Interviewer: The surface this nanobody covers is a patch of loops and short stretches of helix on an oxidoreductase-like domain-containing protein from Gammaproteobacteria.

The target sequence is: MKPDTVTAMRGLITEVRNTMPFNLPAAALCAGPCRGCPKKLLEYLDQELEDWEQRLDNGEKPSLGDVSKFAKTCRRIHQALAANQLVEPL

The starting nanobody is: DVQLVESGGGLVQPGGSLRLSCAASGFISSIGAMGWFRQAPGKEREFIGAILWSSGITWYAYSEKGRFTISRDNSKNTLYLQMNSLRPEDTAVYYCAASRLRSLNEYNAKYWGQGTLVTVSS

Predicted complex (target, then binder):
Amino acid sequence: MKPDTVTAMRGLITEVRNTMPFNLPAAALCAGPCRGCPKKLLEYLDQELEDWEQRLDNGEKPSLGDVSKFAKTCRRIHQALAANQLVEPL
Amino acid sequence: DVQLVESGGGLVQPGGSLRLSCAASGFISSIGAMGWFRQAPGKEREFIGAILWSSGITWYAYSEKGRFTISRDNSKNTLYLQMNSLRPEDTAVYYCAASRLRSLNEYNAKYWGQGTLVTVSS
């Protein structure tokens, strides 16, 4: 059963917050492989998650395309972090 | 494989201090990060803090207010959690955990100890 787009986007936000190392300080991010600027990728993603969450809380209904595009962005960032041993590969 | 064994839990009065230890054994070269979680009865397990095994860099949950300090002894492959100014709300089972990554959270932790109970009560 396919969930509505609000439920799908909230689920994606929760999954990303659980898997991404937002709690890592800059010193830890810079202490090893740092290809593709993981710090900036995590900052960008954190801002995007907060933006979508606020929009959903304000009653906005994302399109199916919005969910698909954000999921793709999250996957690409995940792959970049995995290349730096910061998350498990997909 | 890696085995983690916690020790040092017990009963302590409010305002008191306690130091927990976590001894790592086995294939310890696979450890990237090690750290501490806790779970109070009826509550979700929560992250306390962690250390990068190779560099010694530490980090803590945002909600942590500086009462807890993580350290390690490289010669003993042992992780420590120093807990000060203990409060009844700190009563929980404390778990040592490790990942193969440069990060640690409940979802990427591969190795877990069996836990040690800390009770803070007068």

Numbering each chain sequentially, without an antibody scheme, how do they meet?

Designer: The binder's CDR2 lies along target residues Asn23 to Ala28. Its CDR3 reaches the target's Asn18, the region from Ala28 to Pro33, and the stretch from Asn84 to Glu88. All structures and binding changes here come from a model's assessment of each variant's interface, so they are computed rather than measured.

Interviewer: The first round is R102K, in CDR3. What does the arginine do?

Designer: It hydrogen bonds to the target backbone at Ala28, Leu29, Pro33 and Asn84, and lies against Gly32, Pro33, Gln85 and Leu86. Lysine is predicted to weaken binding. It keeps a main-chain bond with Gln85, but of the side-chain bonds only the one to Asn84 survives. A single amino group probably cannot bridge as many backbone oxygens as arginine's broad guanidinium.

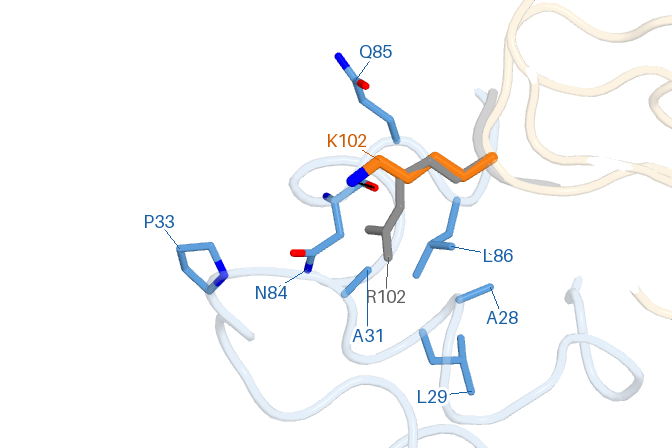
R102K, with the old side chain gray, the new one orange and target residues blue, including Ala28, Leu29 and Asn84. Throughout, dashed lines are the polar contacts of just the one model drawn; the text follows the consensus of the predictions, so the two can differ.

Interviewer: What about its neighbour, with S103Y?

Designer: Ser103 hydrogen bonds to the backbone of target Leu86. The replacement is predicted to strengthen binding, and it joins the running best. Tyrosine trades that bond for contact with target Pro21 and Leu24. Elsewhere, binder Tyr60 gains a backbone hydrogen bond to target Asn23, while binder Tyr107 loses its bond to target Asn18. Covering a nonpolar patch with a ring plausibly outweighs the lost bonds.

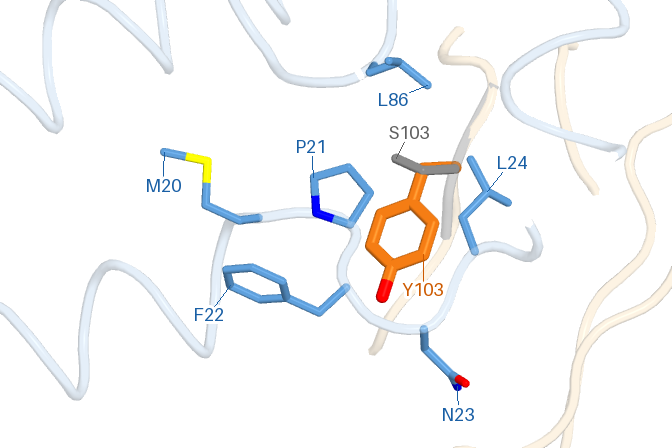
S103Y beside target Pro21, Leu24 and Leu86.

Interviewer: And Y103A at the same position?

Designer: The ring rests on target Pro21 and Leu24. With alanine, predicted binding is reduced. The methyl group only grazes those residues and Leu86, and binder Tyr60 loses its bond to target Asn23, suggesting that this patch needs a larger side chain.

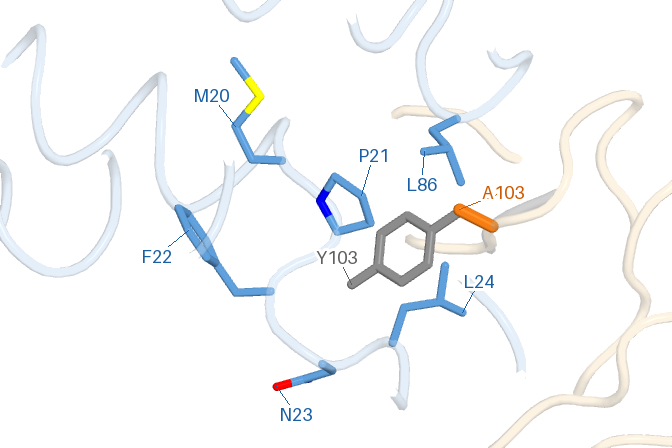
Y103A with target Pro21, Asn23 and Leu24.

Interviewer: How does N105T fare, further along CDR3?

Designer: Asn105 hydrogen bonds to the backbone of target Asn18. Threonine is predicted to impair binding. It makes no lasting contact, and binder Tyr107 also leaves Asn18, although binder Tyr62 gains a bond to the target's Asn23 backbone. Threonine's hydroxyl may fall short of where the amide reaches.

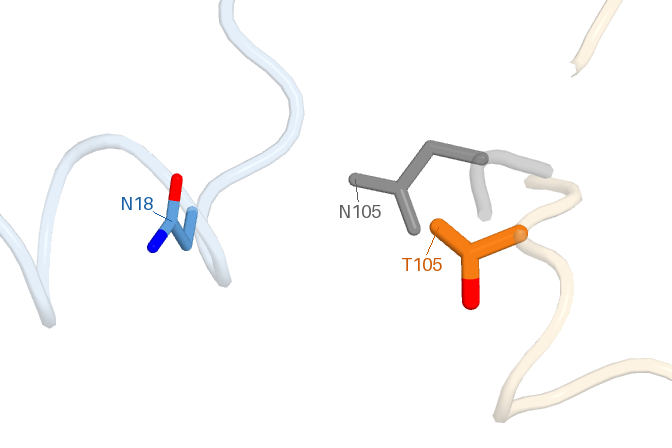
N105T near target Asn18.

Interviewer: What happens in CDR2 with I57M?

Designer: Ile57 sits against target Ala27 and Ala28, on a helix. The methionine variant is predicted to bind more weakly. It touches the same alanines, so the contacts don't explain the difference.

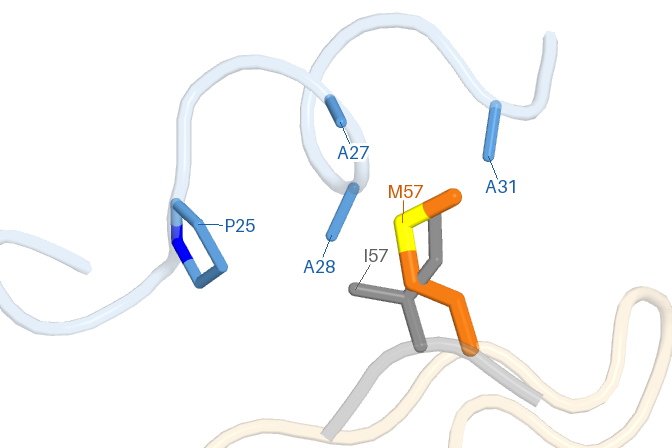
I57M beside target Ala27 and Ala28.

Interviewer: R102K comes up again, now alongside Tyr103. What is the result?

Designer: Arginine still bonds to the target backbone at Ala28, Leu29, Pro33 and Asn84. The replacement is again predicted to be deleterious. Lysine holds only target Gln85, and a new bond from binder Tyr62 to the target's Phe22 backbone apparently cannot compensate.

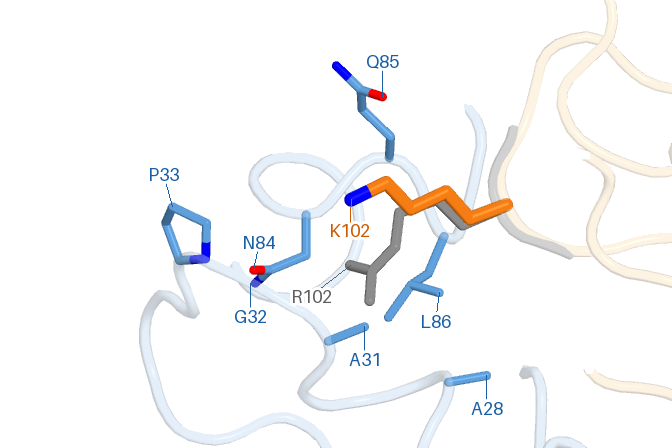
R102K with target Ala28, Pro33, Asn84 and Gln85.

Interviewer: What does Y107E do in CDR3?

Designer: Tyr107 leans on target Asn18. Glutamate is predicted to weaken binding. It finds no stable partner, and the bonds from binder Asn105 to target Asn18 and binder Tyr60 to target Asn23 disappear, though binder Tyr103 gains one to Asn23. The ring at 107 may help hold this part of the loop against the target.

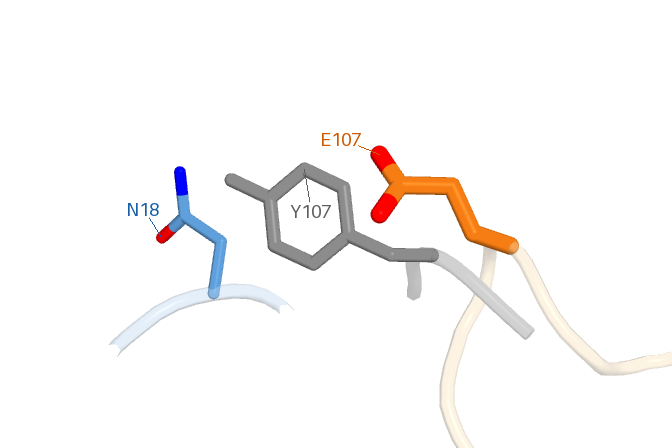
Y107E near target Asn18.

Interviewer: And L52I, in CDR2?

Designer: Leu52 touches target Ala28. Predicted binding is improved, so the running best now carries L52I+S103Y. Isoleucine also touches Ala28, while binder Arg102 gains contact with target Ala31 and gives up Gly32 and Pro33, including its Pro33 hydrogen bond. Branching nearer the backbone may change how the neighbouring loops settle, but the contacts don't clearly explain the gain.

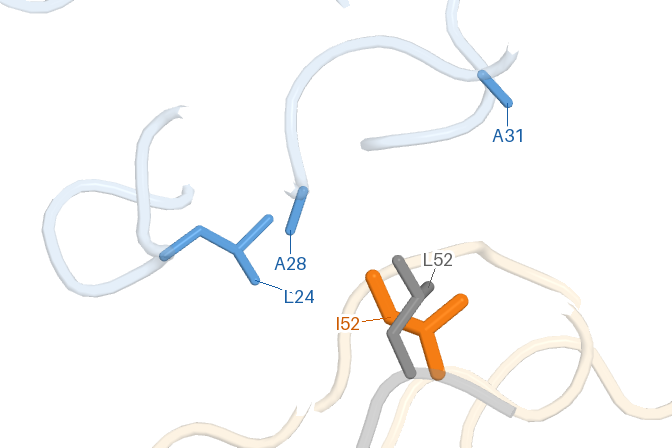
L52I with target Leu24, Ala28 and Ala31.

Interviewer: On that background, what comes of Y107T?

Designer: Tyr107 still lies against target Asn18. Threonine is predicted to impair binding severely. It has no persistent target contact, although binder Tyr103 picks up contact with target Asn23. Like glutamate, it probably lacks the broad face needed to cover Asn18.

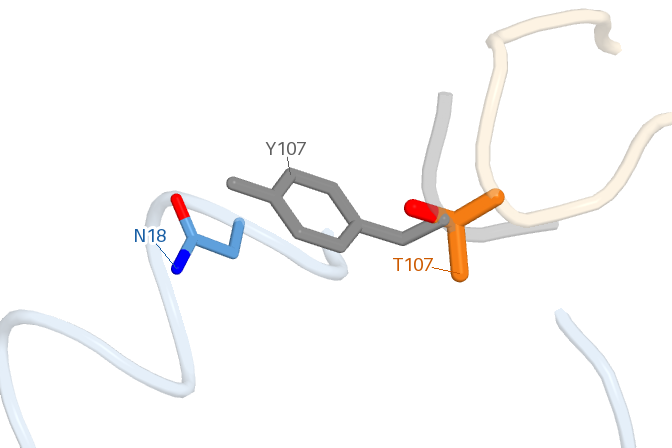
Y107T beside target Asn18.

Interviewer: How about R102L?

Designer: Arg102 now bonds to the target backbone at Ala28, Leu29 and Asn84, and touches Cys30, Ala31 and Leu86. With leucine, the design is predicted to bind more weakly. Only contact with target Gln85 is left, including the main-chain bond. The likely cause is that a hydrocarbon side chain cannot donate hydrogen bonds.

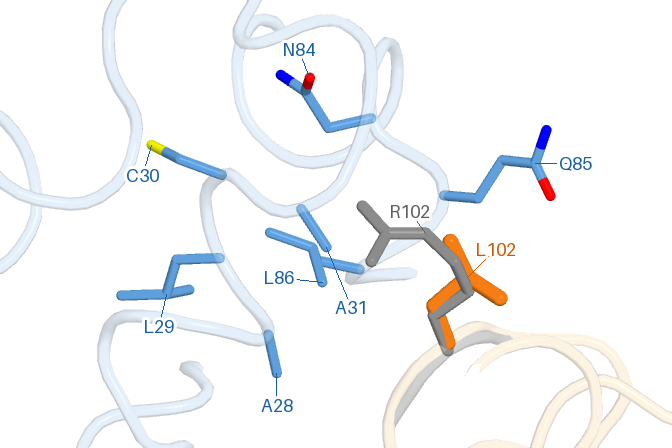
R102L among target Ala28, Leu29, Asn84 and Gln85.

Interviewer: Y103S restores the starting residue. What follows?

Designer: In the running best, Tyr103 covers target Met20, Pro21, Leu24 and Leu86 and hydrogen bonds to Asn23. Predicted binding is greatly reduced with serine. It regains the Leu86 backbone bond and touches Leu24, but seems too small to cover the rest of this nonpolar patch.

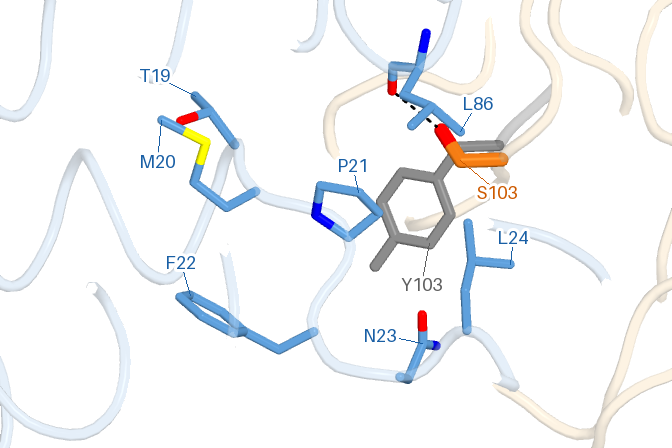
Y103S with target Met20, Pro21, Leu24 and Leu86.

Interviewer: What is the effect of I57V?

Designer: Ile57 spans target Ala27 and Ala28. Valine is predicted to be deleterious. One carbon shorter, it reaches only Ala28. Taken with methionine, this suggests that both reach and shape matter here.

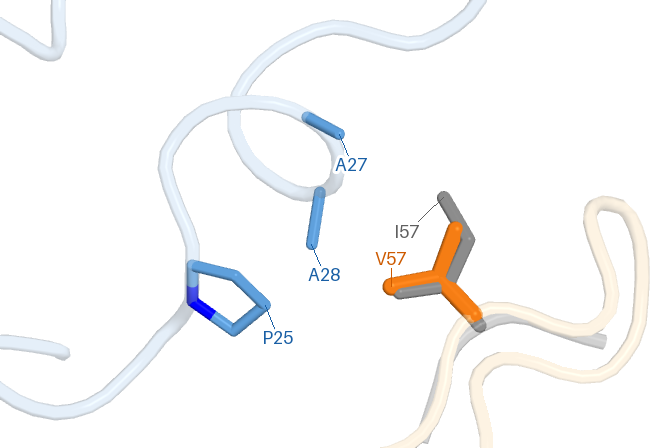
I57V near target Pro25, Ala27 and Ala28.

Interviewer: What about A33G, in CDR1?

Designer: The binder's Ala33 has no regular contact with the target. Even so, glycine is predicted to weaken binding sharply. It makes no steady contact either, and binder Arg102 loses its touch on target Ala31. Direct contacts explain little, but the methyl group may support the binding loops, or glycine may loosen the backbone.

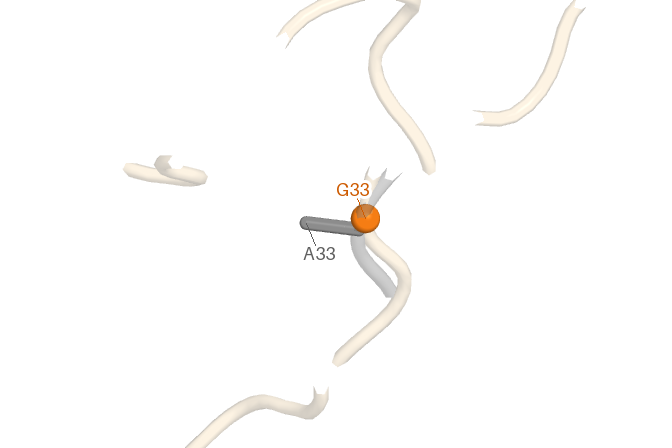
A33G, with no target residue close enough to be drawn.

Interviewer: How does the round with R102T go?

Designer: Arginine links the target backbone at Ala28 and Leu29 to that at Asn84. Threonine is predicted to be strongly deleterious. The binder cannot be placed reliably, so there are no new contacts to describe. Presumably this short side chain cannot span the gap.

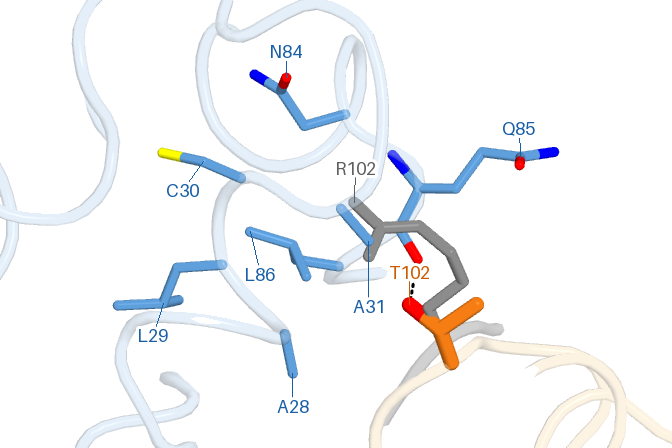
R102T with target Ala28, Leu29 and Asn84.

Interviewer: And N105P?

Designer: Asn105 supplies its hydrogen bond to the target's Asn18 backbone. Predicted binding falls steeply with proline, which makes no lasting contact. Binder Trp59, Leu101 and Arg102 lose contact with target Asn23, Glu88 and Ala31 respectively, while binder Asn108 meets Glu88. Like threonine, proline loses the amide's bond, and its rigid ring may also distort CDR3.

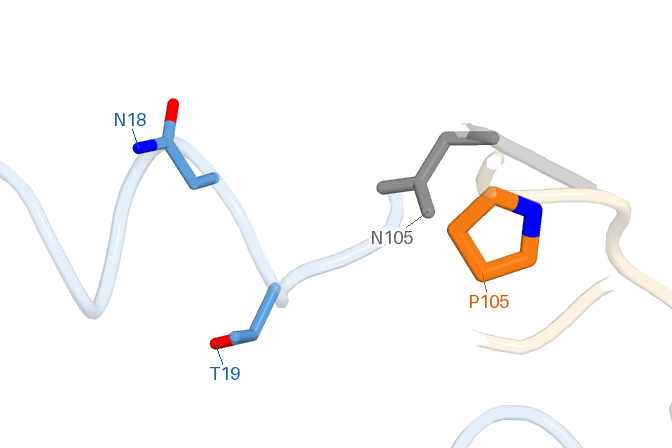
N105P beside target Asn18 and Thr19.

Interviewer: What does R102G give?

Designer: Besides its hydrogen bonds, arginine fills space beside target Cys30, Ala31 and Leu86. The glycine variant is predicted to bind far more weakly. No trustworthy arrangement of the complex emerges, which would fit the loss of an anchoring side chain.

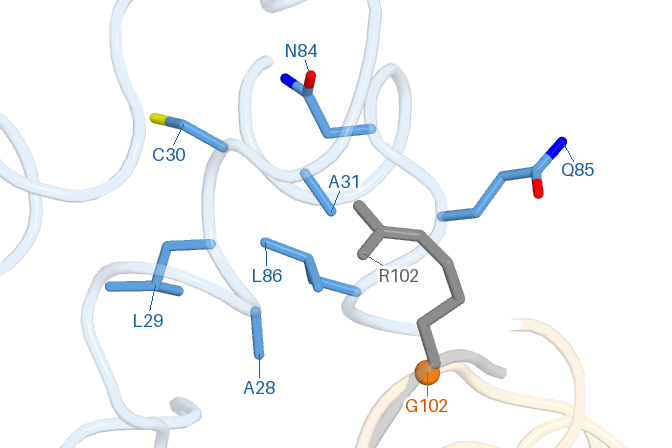
R102G among target Cys30, Ala31 and Leu86.

Interviewer: How does Y103I compare with the running best?

Designer: Tyrosine lies across target Met20, Pro21, Leu24 and Leu86 and bonds to Asn23. Isoleucine is predicted to impair binding greatly. The modelled complex is too uncertain to assign contacts. Nonpolar character alone appears insufficient, and the ring's length, flatness or hydroxyl may all matter.

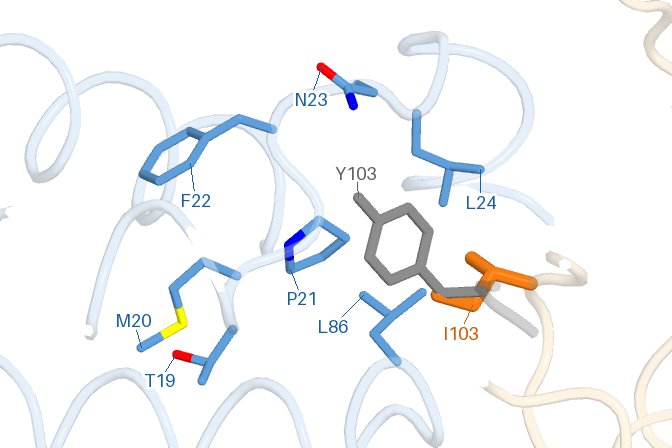
Y103I with target Met20, Pro21, Asn23 and Leu24.

Interviewer: What happens with L101Q, in CDR3?

Designer: Leu101 runs along target Gln85, Leu86, Val87 and Glu88. Glutamine reduces predicted binding. It touches the same residues, while binder Arg100 gains a salt bridge to target Glu88 and binder Tyr103 a main-chain bond with target Leu86. Those contacts don't account for the loss, though partly burying a polar amide may carry a cost.

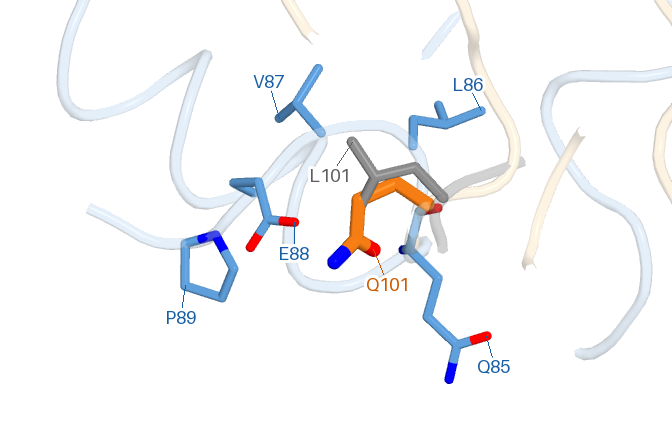
L101Q along target Gln85, Leu86, Val87 and Glu88.

Interviewer: And R102Y?

Designer: Arginine's side chain bonds to the target backbone at Ala28, Leu29 and Asn84. Tyrosine is predicted to weaken binding. It rests on target Gly32, Pro33 and Gln85 and keeps the main-chain bond with Gln85, but the side-chain bonds are gone, and binder Ile52 parts from target Ala28. Bulk apparently cannot substitute for arginine's hydrogen bonding.

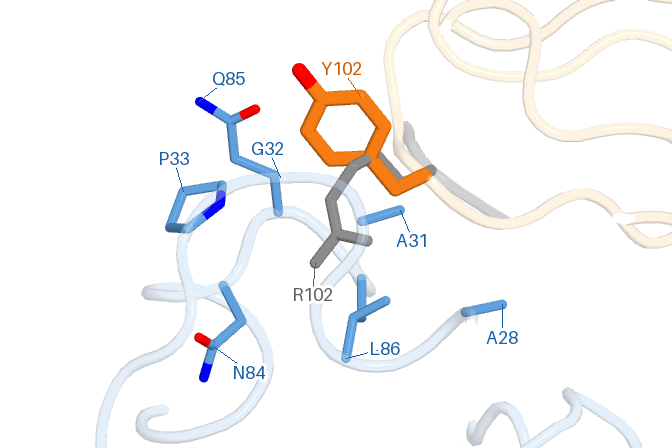
R102Y beside target Gly32, Pro33 and Gln85.

Interviewer: Which design comes out best overall?

Designer: The one carrying L52I+S103Y. It is predicted to bind far more tightly than the start, with moderate confidence in the modelled interface.

Its sequence is: DVQLVESGGGLVQPGGSLRLSCAASGFISSIGAMGWFRQAPGKEREFIGAIIWSSGITWYAYSEKGRFTISRDNSKNTLYLQMNSLRPEDTAVYYCAASRLRYLNEYNAKYWGQGTLVTVSS

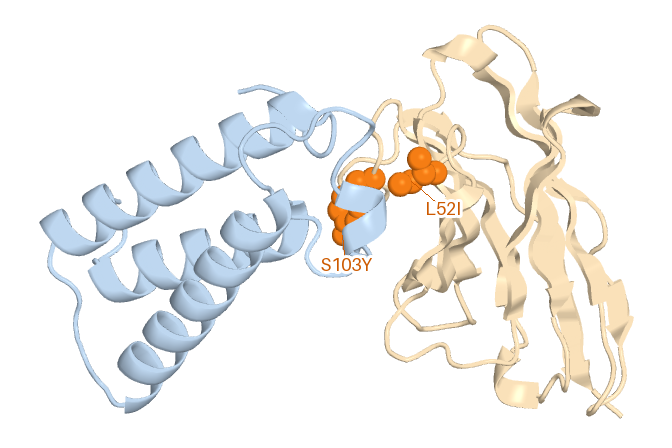
The whole final complex, with the target pale blue, the binder pale orange and the side chains from L52I+S103Y as orange spheres.

Interviewer: What does this target want from a binder?

Designer: The predictions favor a CDR3 that combines hydrogen bonds to the target backbone with coverage of nonpolar surface. Arginine at 102 bridges target Ala28, Leu29 and Asn84, and tyrosine at 103 covers target Met20, Pro21, Leu24 and Leu86. Around them, the favored binder residues are a nonpolar leucine at 101, along target Gln85 to Glu88, and an amide at 105 with an aromatic ring at 107, both meeting target Asn18.

In CDR2, they favor isoleucines at 52 and 57 against the target helix around Ala28. Binder Trp59 covers target Asn23 to Pro25, though no replacement tests it. They argue against replacing the binder's Arg102, even with lysine, removing the ring at 103 or 107, and putting proline at 105 or glycine at 33. Extra polar contacts alone are no assurance of better predicted binding.